Client: The target is the chemotaxis protein CheC from Eubacteriales.

Target sequence: MKDERELPGGPAAETLLEMGNIGTGSSMASLSHIIGEKVCYAPPVMKTVDYDGLAEWIGYAEENVAAVLIPFTGDINGMLLQIYKEEMTDVILRKLLNTEQVSGEMDGQMLDLLKETANIMASSYLTGLSACVGLRITLSDSAVSMDMTGAIITALIGTAAGTFPGGICIGNNFSTAEAEQKSCMLMVLREDSISEIMKAVEVSG

Starting minibinder: MKKSEINELLRELRRLRRIIQELGEKYYTGRRLTPEEMQEFHEDHLRNLSKMSINGRRVRFEYDPENGPEFVEEEDD

Predicted complex (target, then binder):
């Protein structure tokens, strides 16, 4: 839709970014617990769902990454997408497997460990968000895959156009001292979910 | 690491996920939490993380109102 978008402004933008800050902080604390290291992260920002906006988080250069997609439903609807760059995947797996080196190609057990890490981060994110705005939100089953970054961006845009028309993406990059490549955590919200959030905050006010 | 040890690790991670979900249920009120309730939620979340050791590691967090949860250090117990 050609004229679909302006990002929300004023109180709506403040509310959405407050939600994002709380969810991100909770999520990154959980990751830091899992890997035993400080996680550095950028404050979340809000973008429309288009290629260039997503590529600013995910990267323009093609590379193979781990992606975990977790739909959510309830009082609001959307999905979380977590993208772990190669260095971050390596840190997570080394710390969980208690080894200095992870060699070979990604196998099913390694994918399961990454998926559970992402599930924990997503649960922390949505639990914080739910507390902030008082809405009931349920995570659906997660899906994990290894994919090229361009394919992930294209698939996300296609999903948003078909399922989440007019949707907004709230996201942030994160890294550690040992994993300087910027991984990212993205939340895509349906347009009507933005309205529900604003209602919940004003009524509780 | 043996397959049985990896399976045990997956169980620990799944337990942590359930603890986080239970925290959400504990603080669900149908309304926005007050600033004081929100601070209690954050402190409880960090306390729950600090109770779980992953692969023999236990970490401690402190909540900073300006910067959010802050990693302090691994603890020796």
């Amino acid at each position: 839709m050609k004229d679909e978008r302006e990002l929300p402004g004023g109180p709506a933008a403040e509310t959405l970014l407050e939600m994002g800050n709380i969810g991100t902080g909770s999520s990154m604390a959980s990751l830091s617990h899992i890997i035993g290291e400080k996680v550095c992260y950028a404050p979340p920002v809000m973008k429309t769902v288009d290629y260039d906006g997503l590529a600013e988080w995910i990267g323009y250069a093609e590379e193979n990454v781990a992606a975990v997609l977790i739909p959510f439903t309830g009082d609001i609807n959307g999905m979380l997408l977590q993208i772990y760059k190669e260095e971050m995947t390596d840190v997570i797996l080394r710390k969980l497997l208690n080894t200095e080196q992870v060699s070979g190609e990604m196998d099913g057990q390694m994918l399961d460990l990454l998926k559970e890490t992402a599930n924990i981060m997503a649960s922390s994110y949505l639990t914080g968000l739910s507390a902030c705005v008082g809405l009931r939100i349920t995570l659906s089953d997660s899906a994990v895959s290894m994919d090229m970054t361009g394919a992930i961006i294209t698939a996300l845009i296609g999903t948003a156009a078909g399922t989440f028309p007019g949707g907004i993406c709230i996201g942030n990059n994160f890294s550690t001292a040992e994993a300087e490549q910027k991984s990212c955590m993205l939340m895509v919200l349906r347009e009507d979910s933005i309205s529900e959030i604003m209602k919940a905050v004003e009524v509780s006010g | 690491m043996k397959k049985s040890e990896i399976n045990e690790l997956l169980r620990e991670l799944r337990r942590l996920r359930r603890i986080i979900q239970e925290l959400g249920e504990k603080y669900y009120t149908g309304r926005r939490l007050t600033p004081e309730e929100m601070q209690e939620f954050h402190e409880d979340h960090l306390r729950n993380l600090s109770k779980m050791s992953i692969n023999g590691r236990r970490v401690r967090f402190e909540y900073d109102p300006e910067n959010g949860p802050e990693f302090v250090e691994e603890e020796d117990d």

Consultant: Every structure and outcome here is computed, and none comes from a binding measurement.

Client: What does F41T+L49H do to the starting design, our baseline?

Consultant: The modelled interface deteriorates sharply. On the binder's second helix, Phe41 lies against target Thr127, Gly128 and Ala131, and Leu49 against Ala29, Ser30 and His33. The mutant has no reliable bound arrangement. Small target side chains probably need large nonpolar partners to cover them, though either mutation could be responsible.

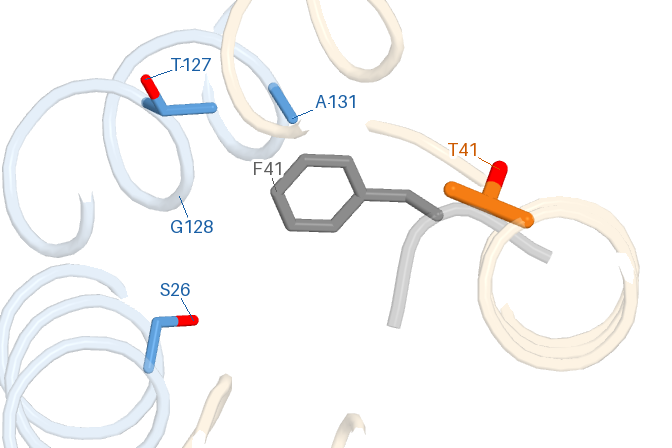
F41T, laid onto the earlier design's pose, is shown near Thr127, Gly128 and Ala131, with the old side chain gray, the new one orange and target residues blue. Here and below, any dashes link polar atoms that lie close in one sampled model; the description keeps to bonds found in a majority of the models.

Client: How about K3I+L13K?

Consultant: That is predicted to diminish binding greatly, and again the binder's placement is uncertain. In the baseline's first helix, Lys3 only grazes target Gln109, while Leu13 nestles against Leu96, Glu116 and Ile120. Burying a charge in that largely oily spot is the likely problem, but the mutations aren't separated.

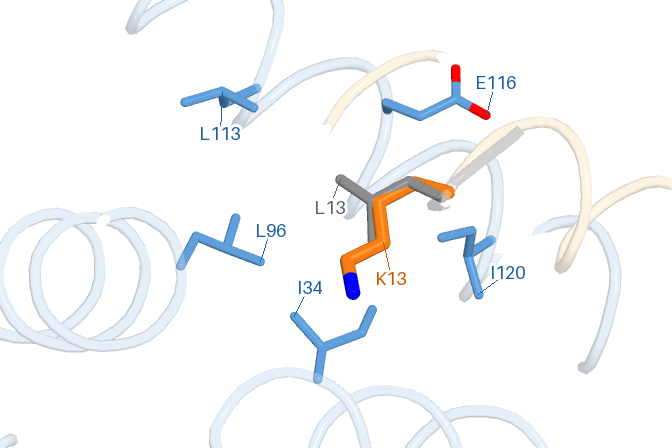
L13K is shown with target Leu96, Glu116 and Ile120.

Client: And M52K+D76E?

Consultant: The modelled interface improves, and this mutant becomes the baseline. Binder loop position 52 brushes target His33 as either methionine or lysine, and strand position 76 has no lasting contact with either acid. Elsewhere, binder Met38 reaches target Cys132, Ile54 reaches Ile34, and His45 hydrogen-bonds to Ser124, while Arg32 loses its bond to Ser204 and Leu49 leaves Ser30. The binder may settle differently, but neither mutation's own contacts explain the gain.

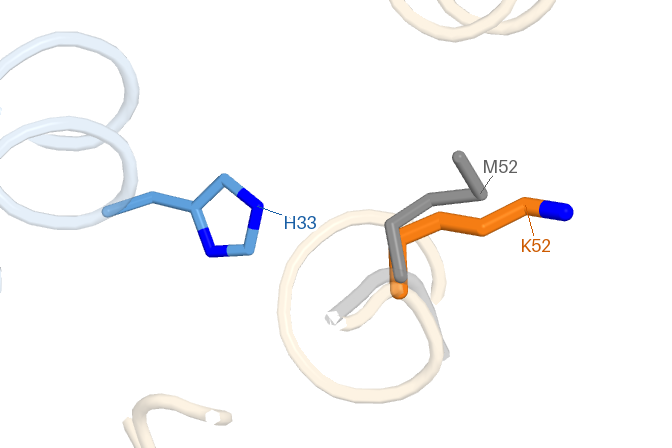
M52K is shown beside target His33.

Client: What happens with K3I+L9F?

Consultant: Binding is predicted to diminish. Binder position 3 still just skims target Gln109. In the same helix, Leu9 touches target Leu96 and Leu113, whereas Phe9 trades Leu113 for Leu97, and binder Ile6 loses Leu97. The ring may crowd its neighbor in this leucine-rich patch, although K3I could contribute.

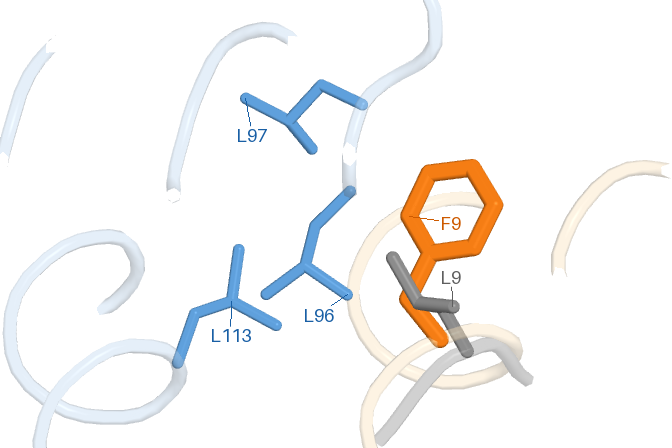
L9F is shown among target Leu96, Leu97 and Leu113.

Client: What about R14H+I54F?

Consultant: The modelled interface deteriorates. Arg14, on the binder's first helix, forms a salt bridge with target Glu116, which the shorter, mostly neutral histidine hardly reaches. In the loop, Phe54 keeps the isoleucine's contacts with target His33 and Ile34 and adds Leu96, but binder His45 loses its bond to Ser124. The lost polar interactions plausibly outweigh the added packing.

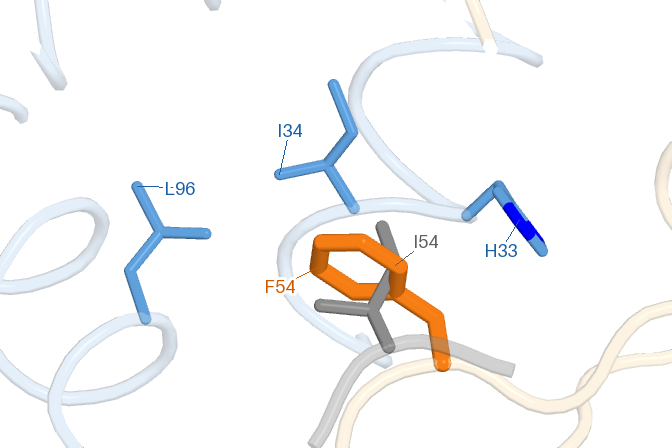
I54F is shown with target His33, Ile34 and Leu96.

Client: Does K52Q change anything?

Consultant: Predicted binding stays about level, so the baseline keeps its lysine. Gln52 hydrogen-bonds to target His33 through its own backbone, while binder Ile54 loses Ile34 and Met38 loses Cys132. A positive charge at 52 seems unnecessary.

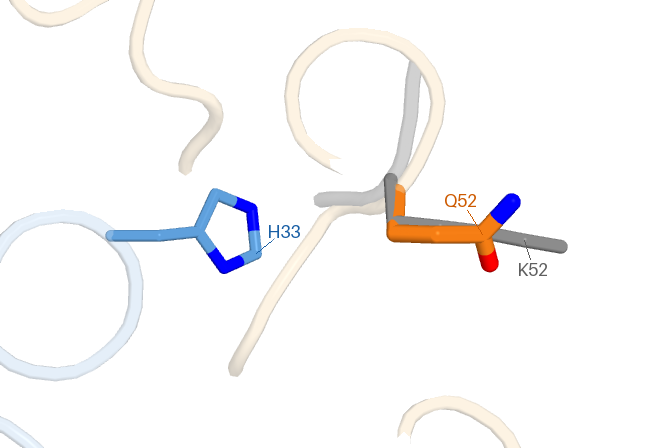
K52Q is shown next to target His33.

Client: What comes of E74V?

Consultant: It is predicted to boost binding, and it is carried into the baseline. This position on the binder's second strand rests against target Gly36 before and after. Binder Arg57 now meets Gly36 too, and Arg32 regains its backbone bond to Ser204. Valine suits strands, and removing a negative charge near target Glu37 may help, though both reasons are inferences.

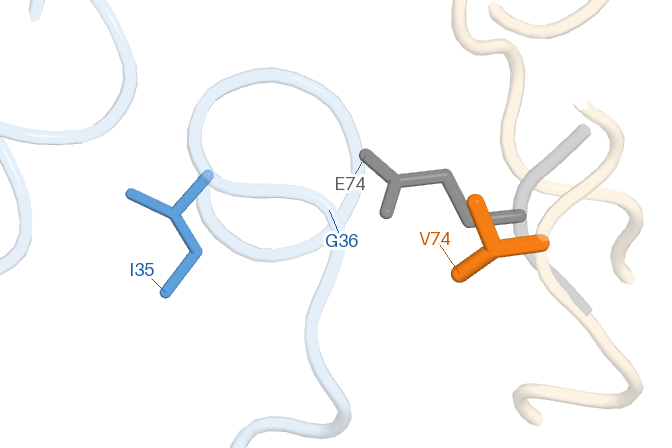
E74V is shown by target Ile35 and Gly36.

Client: How does F61I+D77N fare?

Consultant: The modelled interface deteriorates. Phe61, on the binder's first strand, spans target Ala29, Ser32 and His33, but isoleucine retains only Ala29. The binder's terminal residue 77 stays clear of the target either way, so losing the broad ring is the likelier cause.

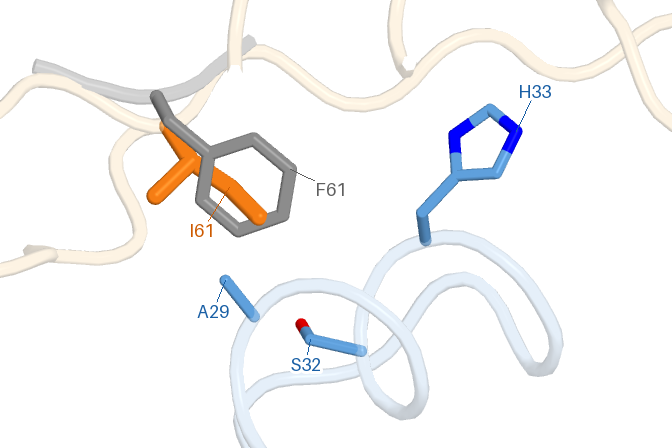
F61I is shown against target Ala29, Ser32 and His33.

Client: And Q21E?

Consultant: The modelled interface is essentially unchanged. On the binder's first helix, Gln21 only brushes target Ser123 and Thr127, while Glu21 packs and hydrogen-bonds with Ser123. However, binder Arg17 gives up its salt bridge to Glu116 and bonds to Ser123 instead. The gains and losses may cancel, and the baseline stands.

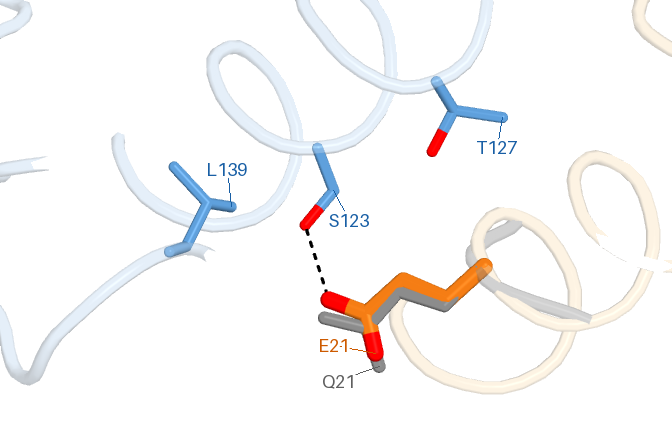
Q21E is shown near target Ser123, Thr127 and Leu139.

Client: What does F61I+P69S give?

Consultant: A large drop in predicted binding. Binder Ile61 touches target Ala29 and His33 but misses Ser32. On the second strand, Pro69 fits against target Gly25 and Ala29, whereas serine makes only glancing contacts. Binder Leu33 also parts from Cys132. Removing both rings probably leaves this flat stretch of target helix poorly covered.

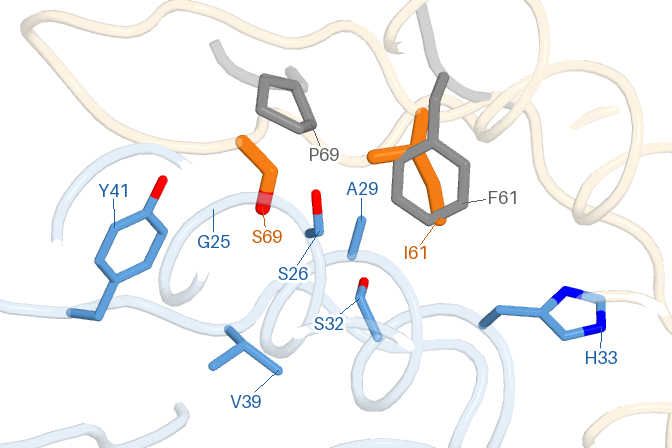
P69S and F61I are shown with target Gly25, Ala29, Ser32 and His33.

Client: And N55G+F61I?

Consultant: Here the modelled interface deteriorates severely. Binder Asn55 hydrogen-bonds to the backbone of target Lys95 and Leu96 and touches Asn98, apparently capping a helix end. Glycine has no side chain for that job and may loosen the loop. Ile61 keeps the phenylalanine's partners this time, which casts suspicion on N55G without isolating it.

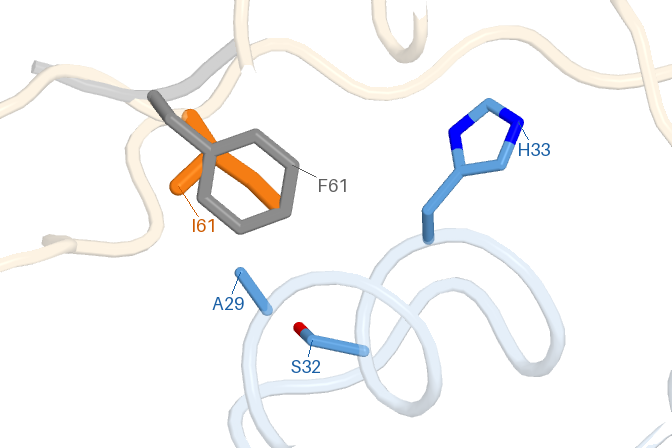
F61I is shown alongside target Ala29, Ser32 and His33.

Client: What is the effect of K52I?

Consultant: Little changes in predicted binding, and lysine stays. In this baseline, binder residue 52 bonds to target His33 through its backbone, and isoleucine does the same. With lysine, glutamine and isoleucine comparable, the side chain seems to matter little. That leaves the earlier gain from M52K+D76E unexplained.

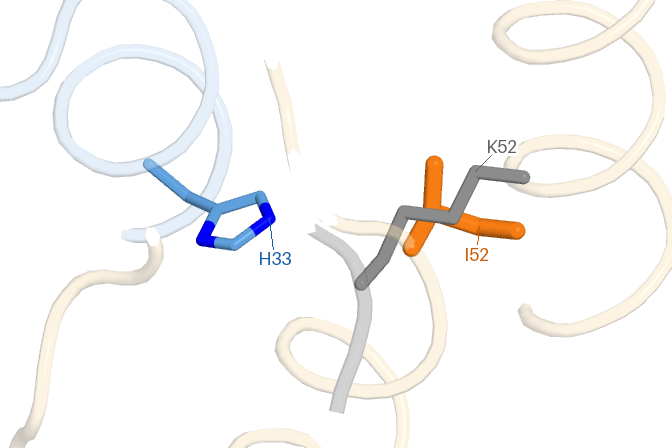
K52I is shown close to target His33.

Client: How about N7E+T29K?

Consultant: The modelled interface holds roughly steady, and neither mutation is kept. Binder helix position 7 skims target Gln109 before and after, and loop position 29 has no persistent partner. Both probably face enough water to tolerate a charge. Binder Leu33 shifts its backbone bond from target Cys132 to Ala131 at no apparent cost.

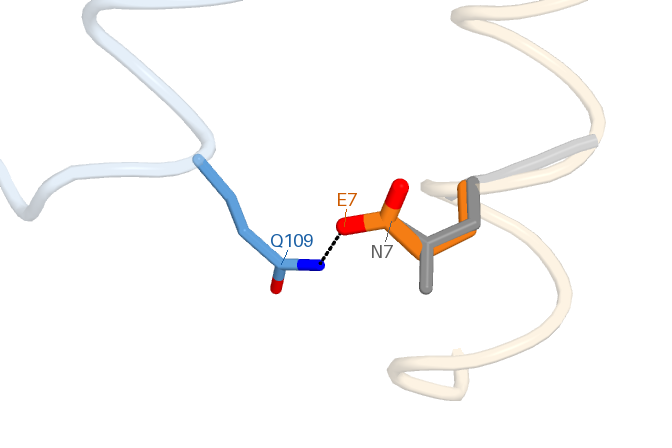
N7E is shown near target Gln109.

Client: What about F71E?

Consultant: It is predicted to diminish binding. Phe71, on the binder's second strand, lies against target Glu37 and Lys38, and glutamate scarcely touches either. Although a lysine might seem to invite an acid, no salt bridge forms. The ring probably uses the nonpolar stems of those side chains, and Glu37 may repel the new charge.

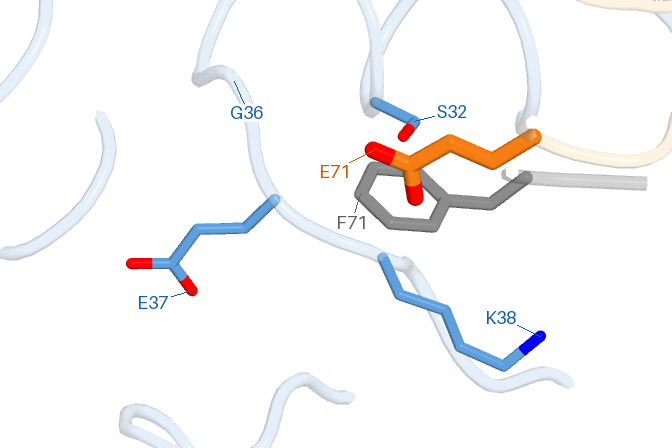
F71E is shown with target Ser32, Glu37 and Lys38.

Client: And L33F?

Consultant: The modelled interface deteriorates greatly. Binder Leu33, in the loop between the helices, sits against target Ala131 and Cys132 and shares a backbone hydrogen bond with Cys132. Phenylalanine keeps only the Ala131 packing, with no replacement bond, and binder Met38 and Phe41 also lose Cys132. The ring seems too bulky for this corner.

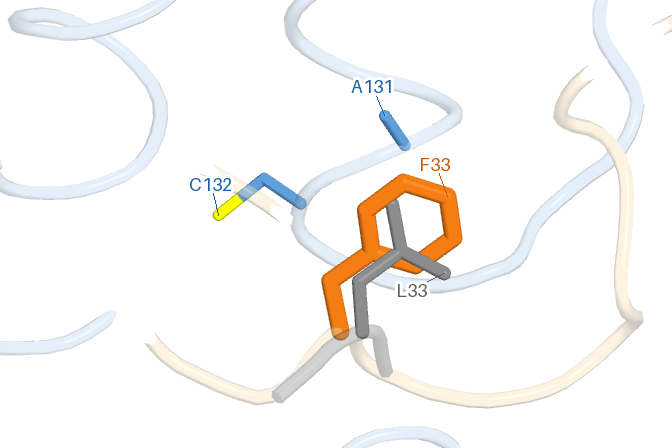
L33F is shown beside target Ala131 and Cys132.

Client: What does K3L do?

Consultant: Predicted binding is much the same, so the baseline remains. Binder Lys3 has a backbone hydrogen bond to target Gln109 here, while leucine only grazes it. This tolerance hints that L13K and L9F drove the declines of the K3I mutants, though isoleucine itself isn't tested alone.

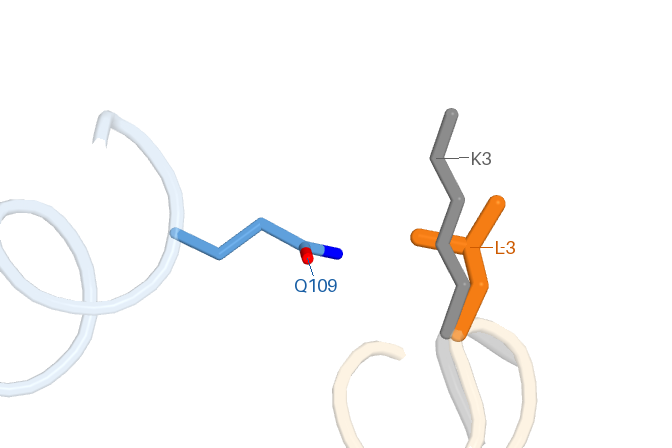
K3L is shown by target Gln109.

Client: How does E43R+S53K turn out?

Consultant: The modelled interface neither improves nor deteriorates appreciably, and the mutations are dropped. Binder positions 43, in the second helix, and 53, in the following loop, lack stable target contacts before and after. Extra positive charge there appears to offer nothing.

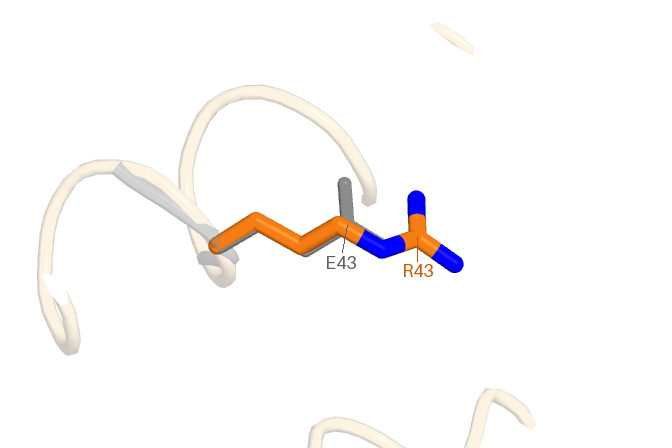
E43R is shown with no target residue close enough to draw.

Client: Which design is best overall?

Consultant: The one carrying M52K+E74V+D76E. Its interface is modelled with confidence, and it is predicted to bind far better than the starting design.

Final sequence: MKKSEINELLRELRRLRRIIQELGEKYYTGRRLTPEEMQEFHEDHLRNLSKKSINGRRVRFEYDPENGPEFVEVEED

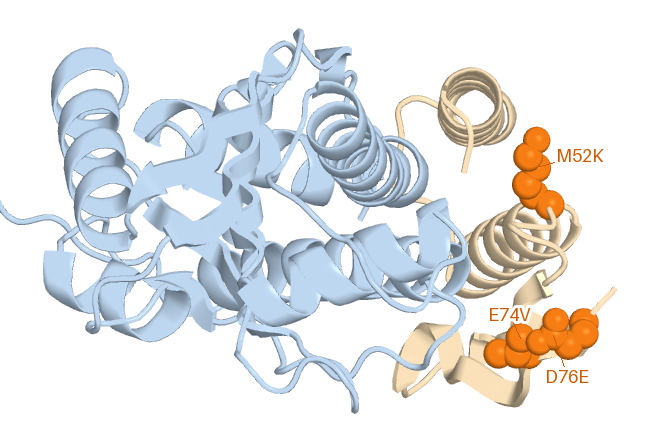
The final complex shows the target in pale blue and the binder in pale orange, with side chains that differ from the start as orange spheres.

Client: So what does this target want from a binder?

Consultant: The predictions favor well-fitted nonpolar side chains, backed by specific polar contacts. On the binder's first helix, that means Leu9 and Leu13 against the target patch of Leu96, Leu113 and Ile120, with Arg14 and Arg17 pairing with Glu116. Binder Leu33 and Phe41 cover the target around Ala131 and Cys132. Binder Leu49, Phe61 and Pro69 cover the stretch from target Gly25 to His33, while Asn55 supplies hydrogen bonds to the backbone at Lys95 and Leu96. Along the target's Gly36 to Lys38 loop, the predictions prefer binder Phe71 and Val74 to glutamates.

The clearest evidence comes from single mutations at binder positions 33, 71 and 74, since the other preferences rest on paired mutations or contacts alone. Binder positions 3, 7, 21, 29, 43, 52 and 53 tolerate the neutral substitutions described. The predictions argue against burying charge in oily patches, shrinking the side chains that cover flat target surface, removing polar anchors, and forcing an aromatic ring where leucine already fits.